# Reshaping a nanobody against a bacterial lipoyl-binding domain

The target, a bacterial lipoyl-binding domain-containing protein: MAIVEIPAPMTGSIKELLVAVGDSVTEGQELLFLESMKMEIPVESPSAGTITEILVEPPQPVDEGALLIRLEA

The starting nanobody: DVQLVESGGGLVQAGGSLRLSCAASGFKFSNSSMYWGRQAPGKGREWVSGIFGRRGRLAYASSVKGRFTISRDNAKNTLYLQMNNLKPEDTALYYCAKISIDPDYRLYWGQGTQVTVSS

Here is the predicted structure of the unmutated complex.
């Protein structure tokens, strides 16, 4: 099994979570919206898998590189 | 190796139009989220527009909505920004950017193309 870690692609704040722990996801599926400079940016899954951890909640500020989600592929 | 090369900038009178291009390589273009940003003299960088995911959801900053159109041509691996009804406050260095699932989860910027709008 492989653990996939999904970091924030840029500094911003968490706007909306679209998935929950235990959800199955596909490659490219939108997992959450990050707000940066007044634009909502989707953060997408790099692979199919199952969400194992969600480490953030809205409205949480995050720095670029902060870990957001772990999934098991 | 991710590369983003912007072109199409220049000097234009207020009310005019320009089309910016961003030639992309080194990643799977057709499903990537891509963005245009800009930095005006003496100001911080701001996002202008984005095209997101394989469905191509579009977003625009309020200051450009209705005047700018983002698009992409997957066959040419090229992102575009059509800028109409340009204003002096649109003067900036315009960057394309991408957030890559491939090869890594990092933000990549191009070198930028200068847009100057005279009054």
């Amino acid at each position: 099994m492989a653990i996939v870690e999904i970091p924030a692609p840029m500094t911003g704040s968490i706007k909306e979570l679209l998935v929950a722990v235990g959800d199955s996801v596909t490659e490219g599926q939108e997992l959450l919206f990050l707000e940066s400079m007044k634009m909502e940016i989707p953060v997408e899954s790099p692979s199919a898998g199952t969400i194992t951890e969600i480490l953030v909640e809205p409205p949480q500020p995050v720095d670029e590189g902060a870990l957001l989600i772990r999934l098991e592929a | 190796d991710v590369q983003l090369v912007e072109s199409g900038g220049g000097l234009v009178q207020a009310g005019g139009s320009l089309r910016l291009s961003c030639a992309a390589s080194g990643f799977k273009f057709s499903n990537s989220s891509m963005y245009w940003g800009r930095q005006a003299p003496g100001k911080g960088r701001e996002w202008v527009s984005g095209i997101f995911g394989r469905r191509g959801r579009l977003a625009y900053a309020s200051s450009v909505k209705g005047r700018f159109t983002i698009s992409r041509d997957n066959a040419k691996n090229t992102l575009y920004l059509q800028m109409n009804n340009l204003k002096p406050e649109d003067t900036a260095l315009y960057y394309c950017a991408k957030i890559s699932i491939d090869p890594d989860y990092r933000l990549y910027w191009g070198q930028g193309t200068q847009v100057t709008v005279s009054s």

The site of interest spans several strands and loops of the target. It mixes nonpolar residues, including Pro7, Pro9, Met10, Met39, Ile41 and Val43, with charged ones such as Glu27, Glu30, Lys38 and Glu44. Numbering runs sequentially along each chain and follows no antibody scheme.

Nothing here rests on binding measurements: every structure and outcome is a prediction. Each mutant is built from, and compared with, the best design so far, called the reference.

## The CDR2 and CDR3 loops

The first mutant carries R57Y in CDR2. The starting nanobody cannot be placed reliably on the target, so its Arg57 has no contacts to describe. The change is disfavored by the calculation. Placement stays uncertain, leaving no structural explanation, and the starting design remains the reference.

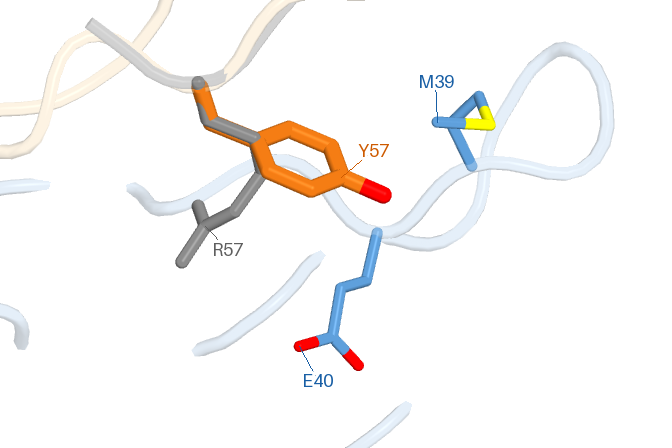
R57Y near target Met39 and Glu40, with the old binder laid onto the new pose, the old side chain in gray, the new one in orange and target residues in blue. Only one of the repeated predictions is pictured each time, with dashes for its possible hydrogen bonds; a bond that most other predictions lack is treated as absent in the text.

I101F/D102G alters two neighbors in CDR3, whose original contacts are likewise unknown. This mutant outperforms the starting design in silico and becomes the reference. A defined pose emerges, with binder Phe101 against target Val43 and Glu44, and binder Gly102 grazing target Pro46. The ring may supply an anchor, and removing a negative charge may help beside an acidic surface, but the pair does not separate these effects.

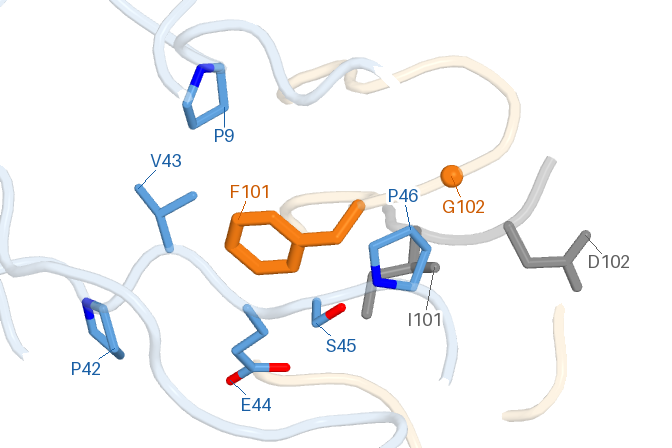
I101F/D102G with target Pro9, Val43, Glu44 and Pro46.

Y105S replaces a CDR3 tyrosine that rests on target Ile6 and Pro7. It is predicted to improve binding greatly and is carried forward. Binder Ser105 forms a hydrogen bond to the backbone of target Pro7 and sits against Pro7 and Pro9. A short side chain probably lets the loop come close while placing a hydroxyl where the backbone can use it.

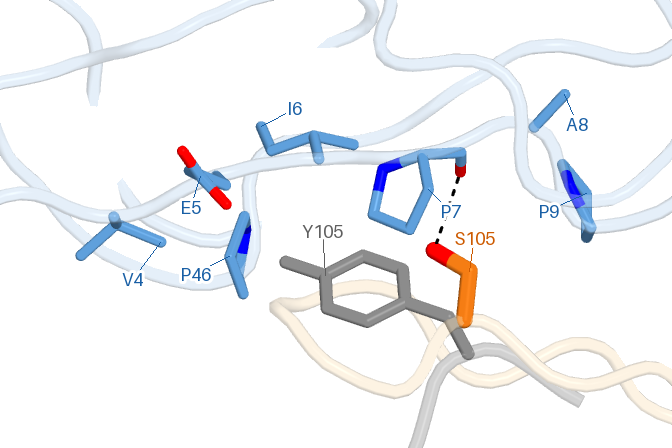
Y105S beside the target stretch from Val4 to Pro9.

F52G/G102D/S105A involves both loops. In the reference, Phe52 lies on target Pro42, Gly102 skims target Glu5, Ile6, Pro7 and Pro46, and Ser105 makes its backbone hydrogen bond. The calculation strongly disfavors this mutant, so the reference stands. The pose shifts: binder Gly52 has no stable contact, Asp102 only brushes target Pro46, and binder Ala105 keeps the proline contacts without the hydrogen bond. A hydrogen bond from binder Ser33 to target Glu44 also disappears. Any of these losses could contribute.

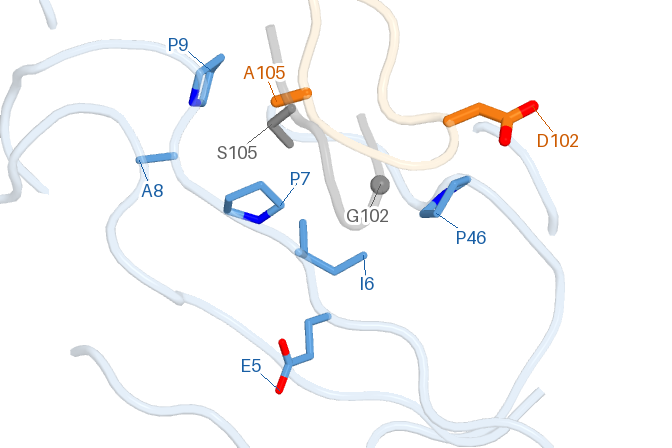
G102D/S105A with target Glu5 through Pro9 and Pro46.

F52T removes the ring that covers target Pro42 and leaves CDR3 alone. The mutant performs about as well as the reference in silico and is not adopted. Binder Thr52 makes only light contact with target Glu30, Pro42 and Glu44. Meanwhile, binder Arg54 gains a salt bridge to target Glu27, and binder Arg57 meets target Glu30, which may offset the lost packing.

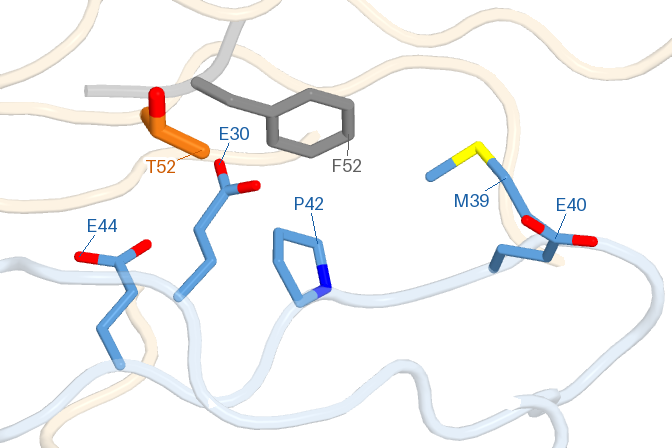
F52T among target Glu30, Pro42 and Glu44.

## CDR3 around target Pro9, and the neighboring CDR1

I99L/F101R/S105L changes three binder residues that all touch target Pro9. Ile99 also reaches target Met10, Phe101 covers target Val43 and Glu44, and Ser105 bonds to target Pro7. The combination is predicted to impair binding severely and is dropped. No reliable pose remains. An arginine near target Glu44 might look attractive, but putting charge into a largely nonpolar contact could be costly, as could losing the serine hydroxyl.

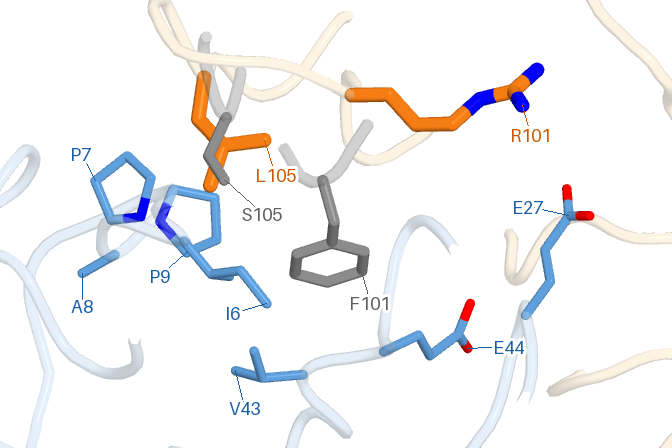
F101R/S105L laid onto the earlier design's pose, near target Pro7, Pro9, Val43 and Glu44.

In Y35F/F101L/P103W, the binder's Phe101 is replaced along with Tyr35, a CDR1 residue lying on target Met39 and Ile41, and Pro103, which grazes target Val4, Glu5 and Pro7. This mutant underperforms in silico by a wide margin. It cannot be placed with confidence, so the cause is unclear, although trading a rigid proline for bulky tryptophan could reshape CDR3.

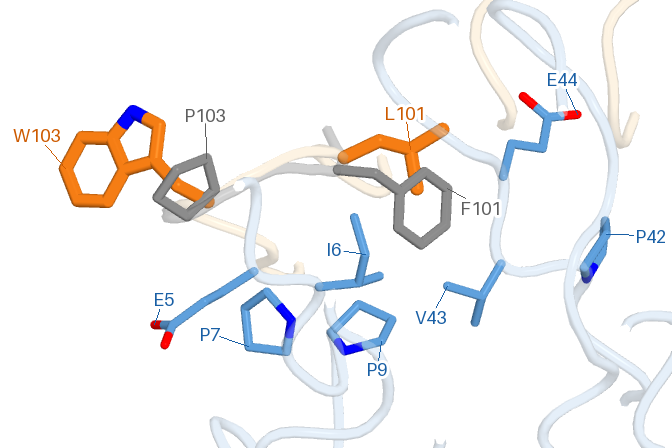
F101L/P103W with target Glu5, Pro7, Pro9, Val43 and Glu44.

S105L on its own replaces the serine that nestles against target Pro7 and Pro9 and bonds to the Pro7 backbone. It is strongly disfavored by the calculation. Binder Leu105 still touches both prolines but has no hydroxyl to offer. Together with the earlier tyrosine, this suggests that packing alone is insufficient here, and that small size and a well-placed hydrogen bond matter.

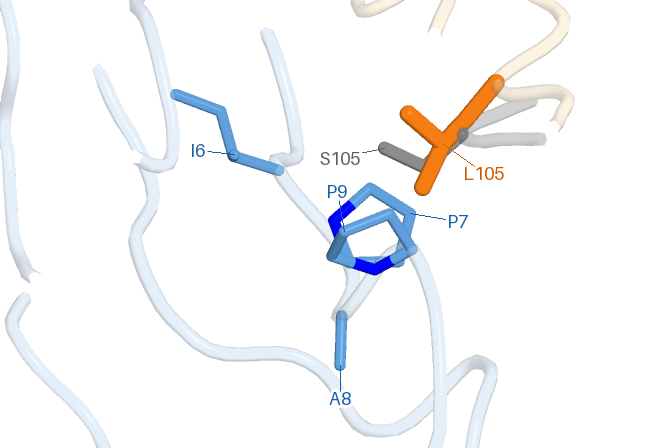
S105L beside target Ile6, Pro7, Ala8 and Pro9.

Y35V/F101L turns two binder aromatics into aliphatic residues: Tyr35, on target Met39 and Ile41, and Phe101, on target Pro9, Val43 and Glu44. The pair is predicted to impair binding and is set aside. Leu101 keeps the same partners, whereas Val35 retains only target Met39. Target Ile41 also loses binder Trp47 but gains binder Phe52, and binder Ala59 meets target Met39. The rearranged packing apparently does not make up for the missing rings.

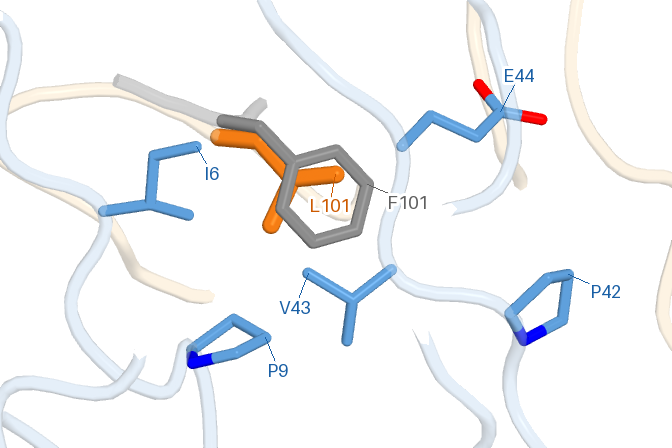
F101L with target Pro9, Pro42, Val43 and Glu44.

F101I/G102D/S105T restores the starting residues at binder positions 101 and 102, removing the ring on target Val43 and the glycine near target Pro46. It also adds a methyl group to the side chain that bonds to target Pro7. The calculation disfavors it heavily, and the pose becomes uncertain. Keeping a hydroxyl at position 105 thus seems insufficient in this setting, though threonine's own effect is not isolated.

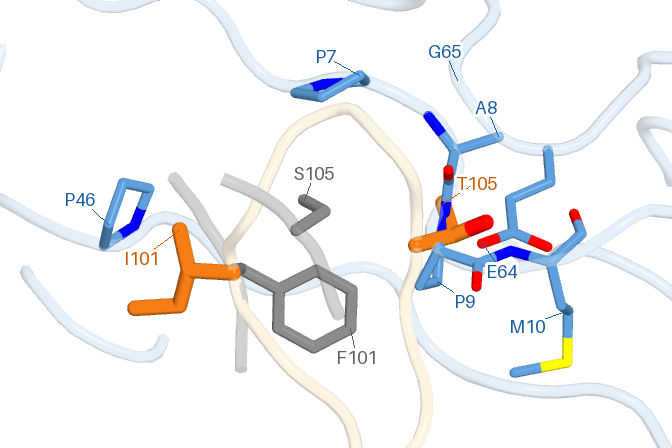
F101I/S105T laid onto the earlier design's pose, near target Pro7, Ala8, Pro9 and Met10.

G102N/R106K/L107F alters other CDR3 positions. Binder Gly102 skims the target, Arg106 has no lasting contact, and Leu107 leans on target Met10. A large loss of binding is predicted, and the reference is kept. With no dependable pose, the reason is open. Asparagine may restrict a turn that glycine allows, or phenylalanine may crowd the interface.

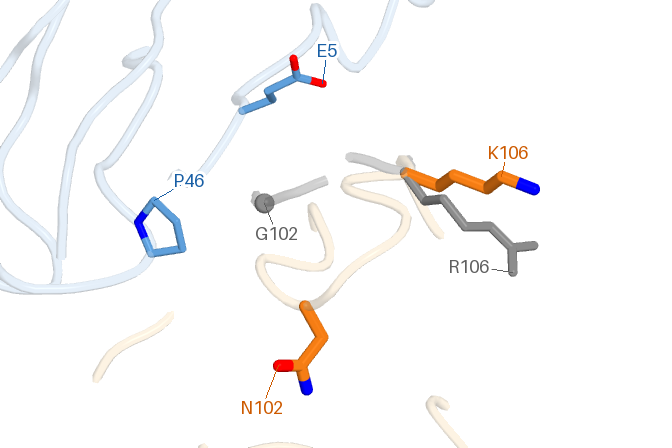
G102N/R106K laid onto the earlier design's pose, with target Glu5 and Pro46.

F101M puts a flexible, sulfur-containing chain in place of the ring on target Pro9, Val43 and Glu44. The mutant greatly underperforms in silico. Binder Met101 touches the same residues, so the contacts alone do not explain the drop. A flat, rigid ring plausibly fits this surface more closely and gives up less freedom on binding.

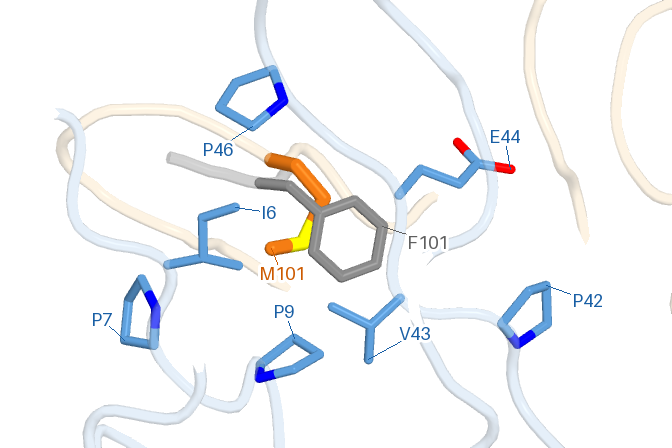
F101M with target Pro9, Pro42, Val43 and Glu44.

F101L, now made alone, offers that same target patch a branched hydrophobic side chain. It is predicted to impair binding sharply, so Phe101 stays. Binder Leu101 lies against target Glu44 and Pro46, away from Pro9 and Val43. Binder Ser105 also loses its hydrogen bond to target Pro7 and its contact with Pro9, suggesting that the ring helps position the rest of the loop.

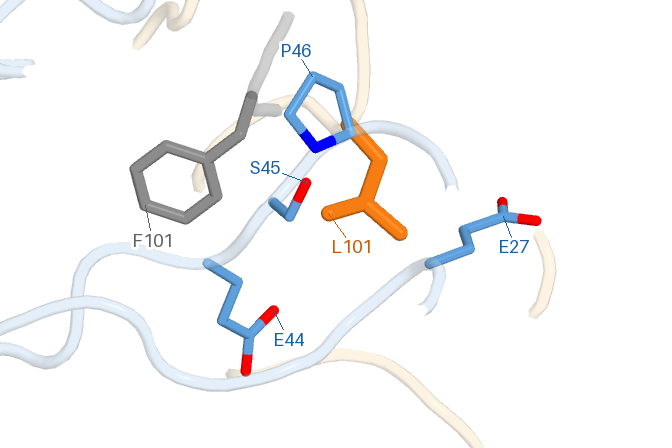
F101L near target Glu44, Ser45 and Pro46, with the old binder laid onto the new pose.

L107V shortens the CDR3 side chain that rests on target Met10. The change is favored by the calculation, and this mutant becomes the reference. Binder Val107 touches target Pro9 and Met10 only lightly, so added packing is not an evident explanation. The smaller, beta-branched residue may relieve crowding or steady the loop.

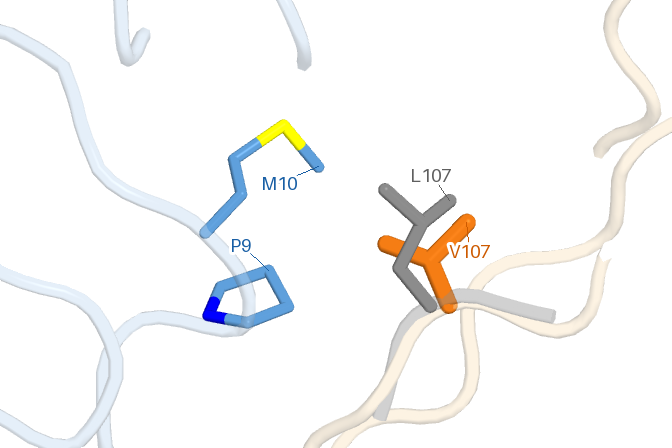
L107V beside target Pro9 and Met10.

## The rim and the center of the interface

R54I replaces a CDR2 arginine that has no persistent target contact in the reference. Predicted binding is essentially unchanged, and the change is not kept. Binder Ile54 finds no steady partner either, consistent with a position that contributes little in this pose.

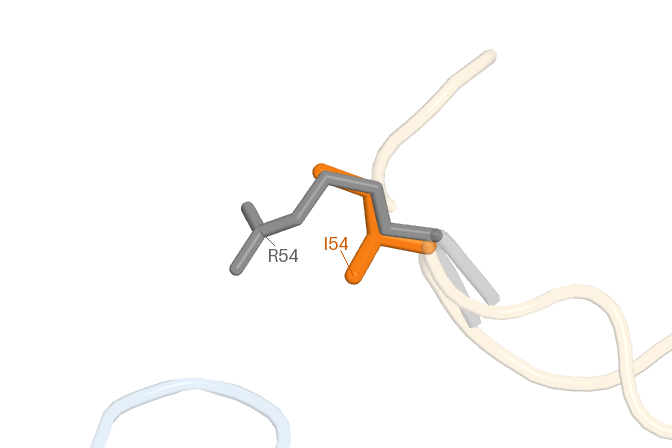
R54I, with no target residue close enough to be drawn.

Y35F/F101W keeps both binder positions aromatic. It removes the hydroxyl from the tyrosine on target Met39 and Ile41, and enlarges the ring on target Pro9, Val43 and Glu44. The mutant is strongly disfavored by the calculation. Binder Trp101 keeps its predecessor's partners, reaches target Ile41 and Pro42, and hydrogen-bonds to target Glu44, but binder Phe35 loses steady contact. Either change could be responsible, and extra contacts at one position do not guarantee a better interface.

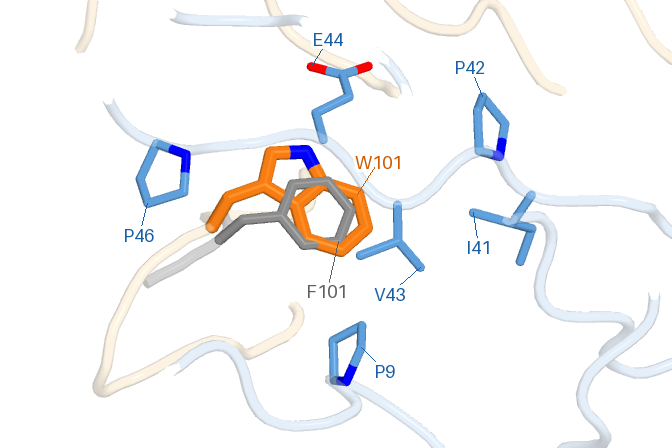
F101W with target Pro9 and Ile41 through Glu44.

K28T changes a CDR1 lysine with no regular partner on the target. The calculation shows no clear preference, and the reference keeps Lys28. Binder Thr28 is equally unengaged, which probably explains why losing the charge matters so little.

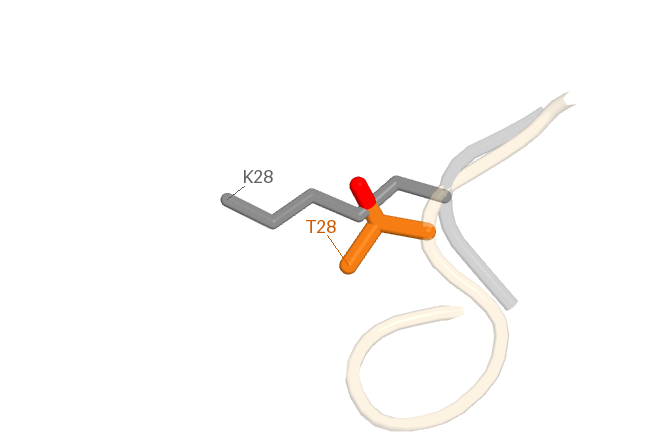
K28T, with no target residue near enough to appear.

F101L is next made in the reference containing Val107, where Phe101 still covers target Pro9, Val43 and Glu44. It underperforms badly in silico. This time binder Leu101 retains all those partners, so the displacement seen earlier cannot be the whole explanation. As with methionine, the likelier shortcoming is a poorer fit than the phenyl ring provides.

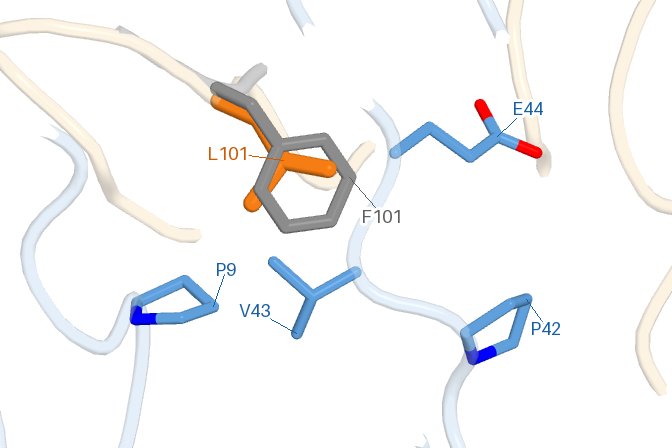
F101L against target Pro9, Pro42, Val43 and Glu44.

N31T/F52T/R54I combines a CDR1 change with two in CDR2. Of the binder residues replaced, only Phe52 has a steady contact, with target Pro42. The combination is predicted to improve binding and becomes the reference. Binder Thr52 now meets target Glu44, and binder Ile54 lies on target Glu27 and Gly28, while binder Thr31 has no stable partner. Elsewhere, binder Trp47 gains packing and a hydrogen bond with target Ser36, and binder Arg57 reaches target Glu30. F52T and R54I were each neutral alone, so they may cooperate in reseating CDR2. However, F52T was tried before Val107 was present, and N31T is never isolated.

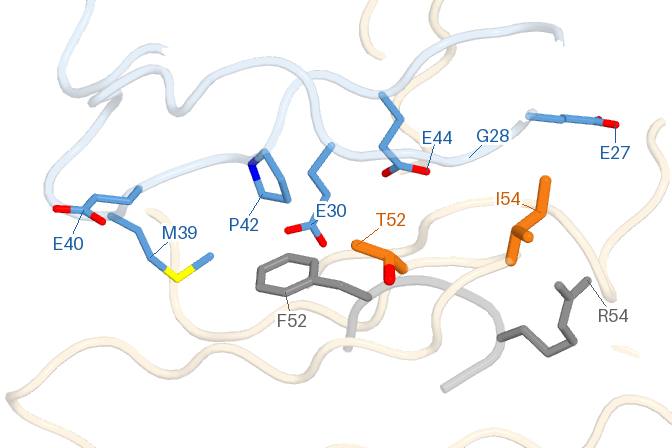
F52T/R54I with target Glu27, Gly28, Glu30, Pro42 and Glu44.

## The whole interface

The best design overall carries N31T/F52T/R54I/I101F/D102G/Y105S/L107V. It far outperforms the starting nanobody in silico and has a confidently predicted interface.

Its sequence: DVQLVESGGGLVQAGGSLRLSCAASGFKFSTSSMYWGRQAPGKGREWVSGITGIRGRLAYASSVKGRFTISRDNAKNTLYLQMNNLKPEDTALYYCAKISFGPDSRVYWGQGTQVTVSS

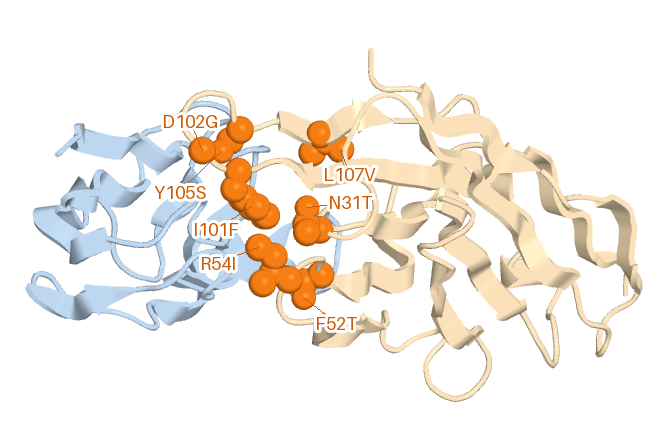
The final complex, with the target in pale blue, the binder in pale orange and side chains that differ from the start as orange spheres.

The predictions favor a CDR3 fitted closely around target Pro9. The clearest preferences are phenylalanine at binder position 101, spanning target Pro9, Val43 and Glu44, and serine at binder position 105, bonding to the backbone of target Pro7. Valine is preferred to leucine at binder position 107, where it joins Ile99 against target Pro9 and Met10. Glycine appears suitable at binder position 102, although that position is only ever changed alongside others.

The target's methionine-rich stretch is covered by large side chains in the model. Binder Tyr35 lies on target Met39 and Ile41, framework Trp47 spreads across those residues and target Met10, Ser36 and Met37, and framework Arg45 and Trp109 also meet Met37. Polar partners serve the charged residues: binder Ser33 hydrogen-bonds to target Glu44, while binder Arg57 and Glu46 form salt bridges with target Glu30 and Lys38, respectively. The framework contacts and Ser33 are untested by substitution. Binder Thr31, Thr52 and Ile54 are favored as a set.

The calculations argue against leucine or methionine at binder position 101, bulky side chains at 105 and, at least in the starting design, tyrosine at 57. Replacing binder Tyr35 also calls for caution, though every such mutant changes Phe101 too. Overall, the predictions favor close fit and a well-placed hydrogen bond over added bulk.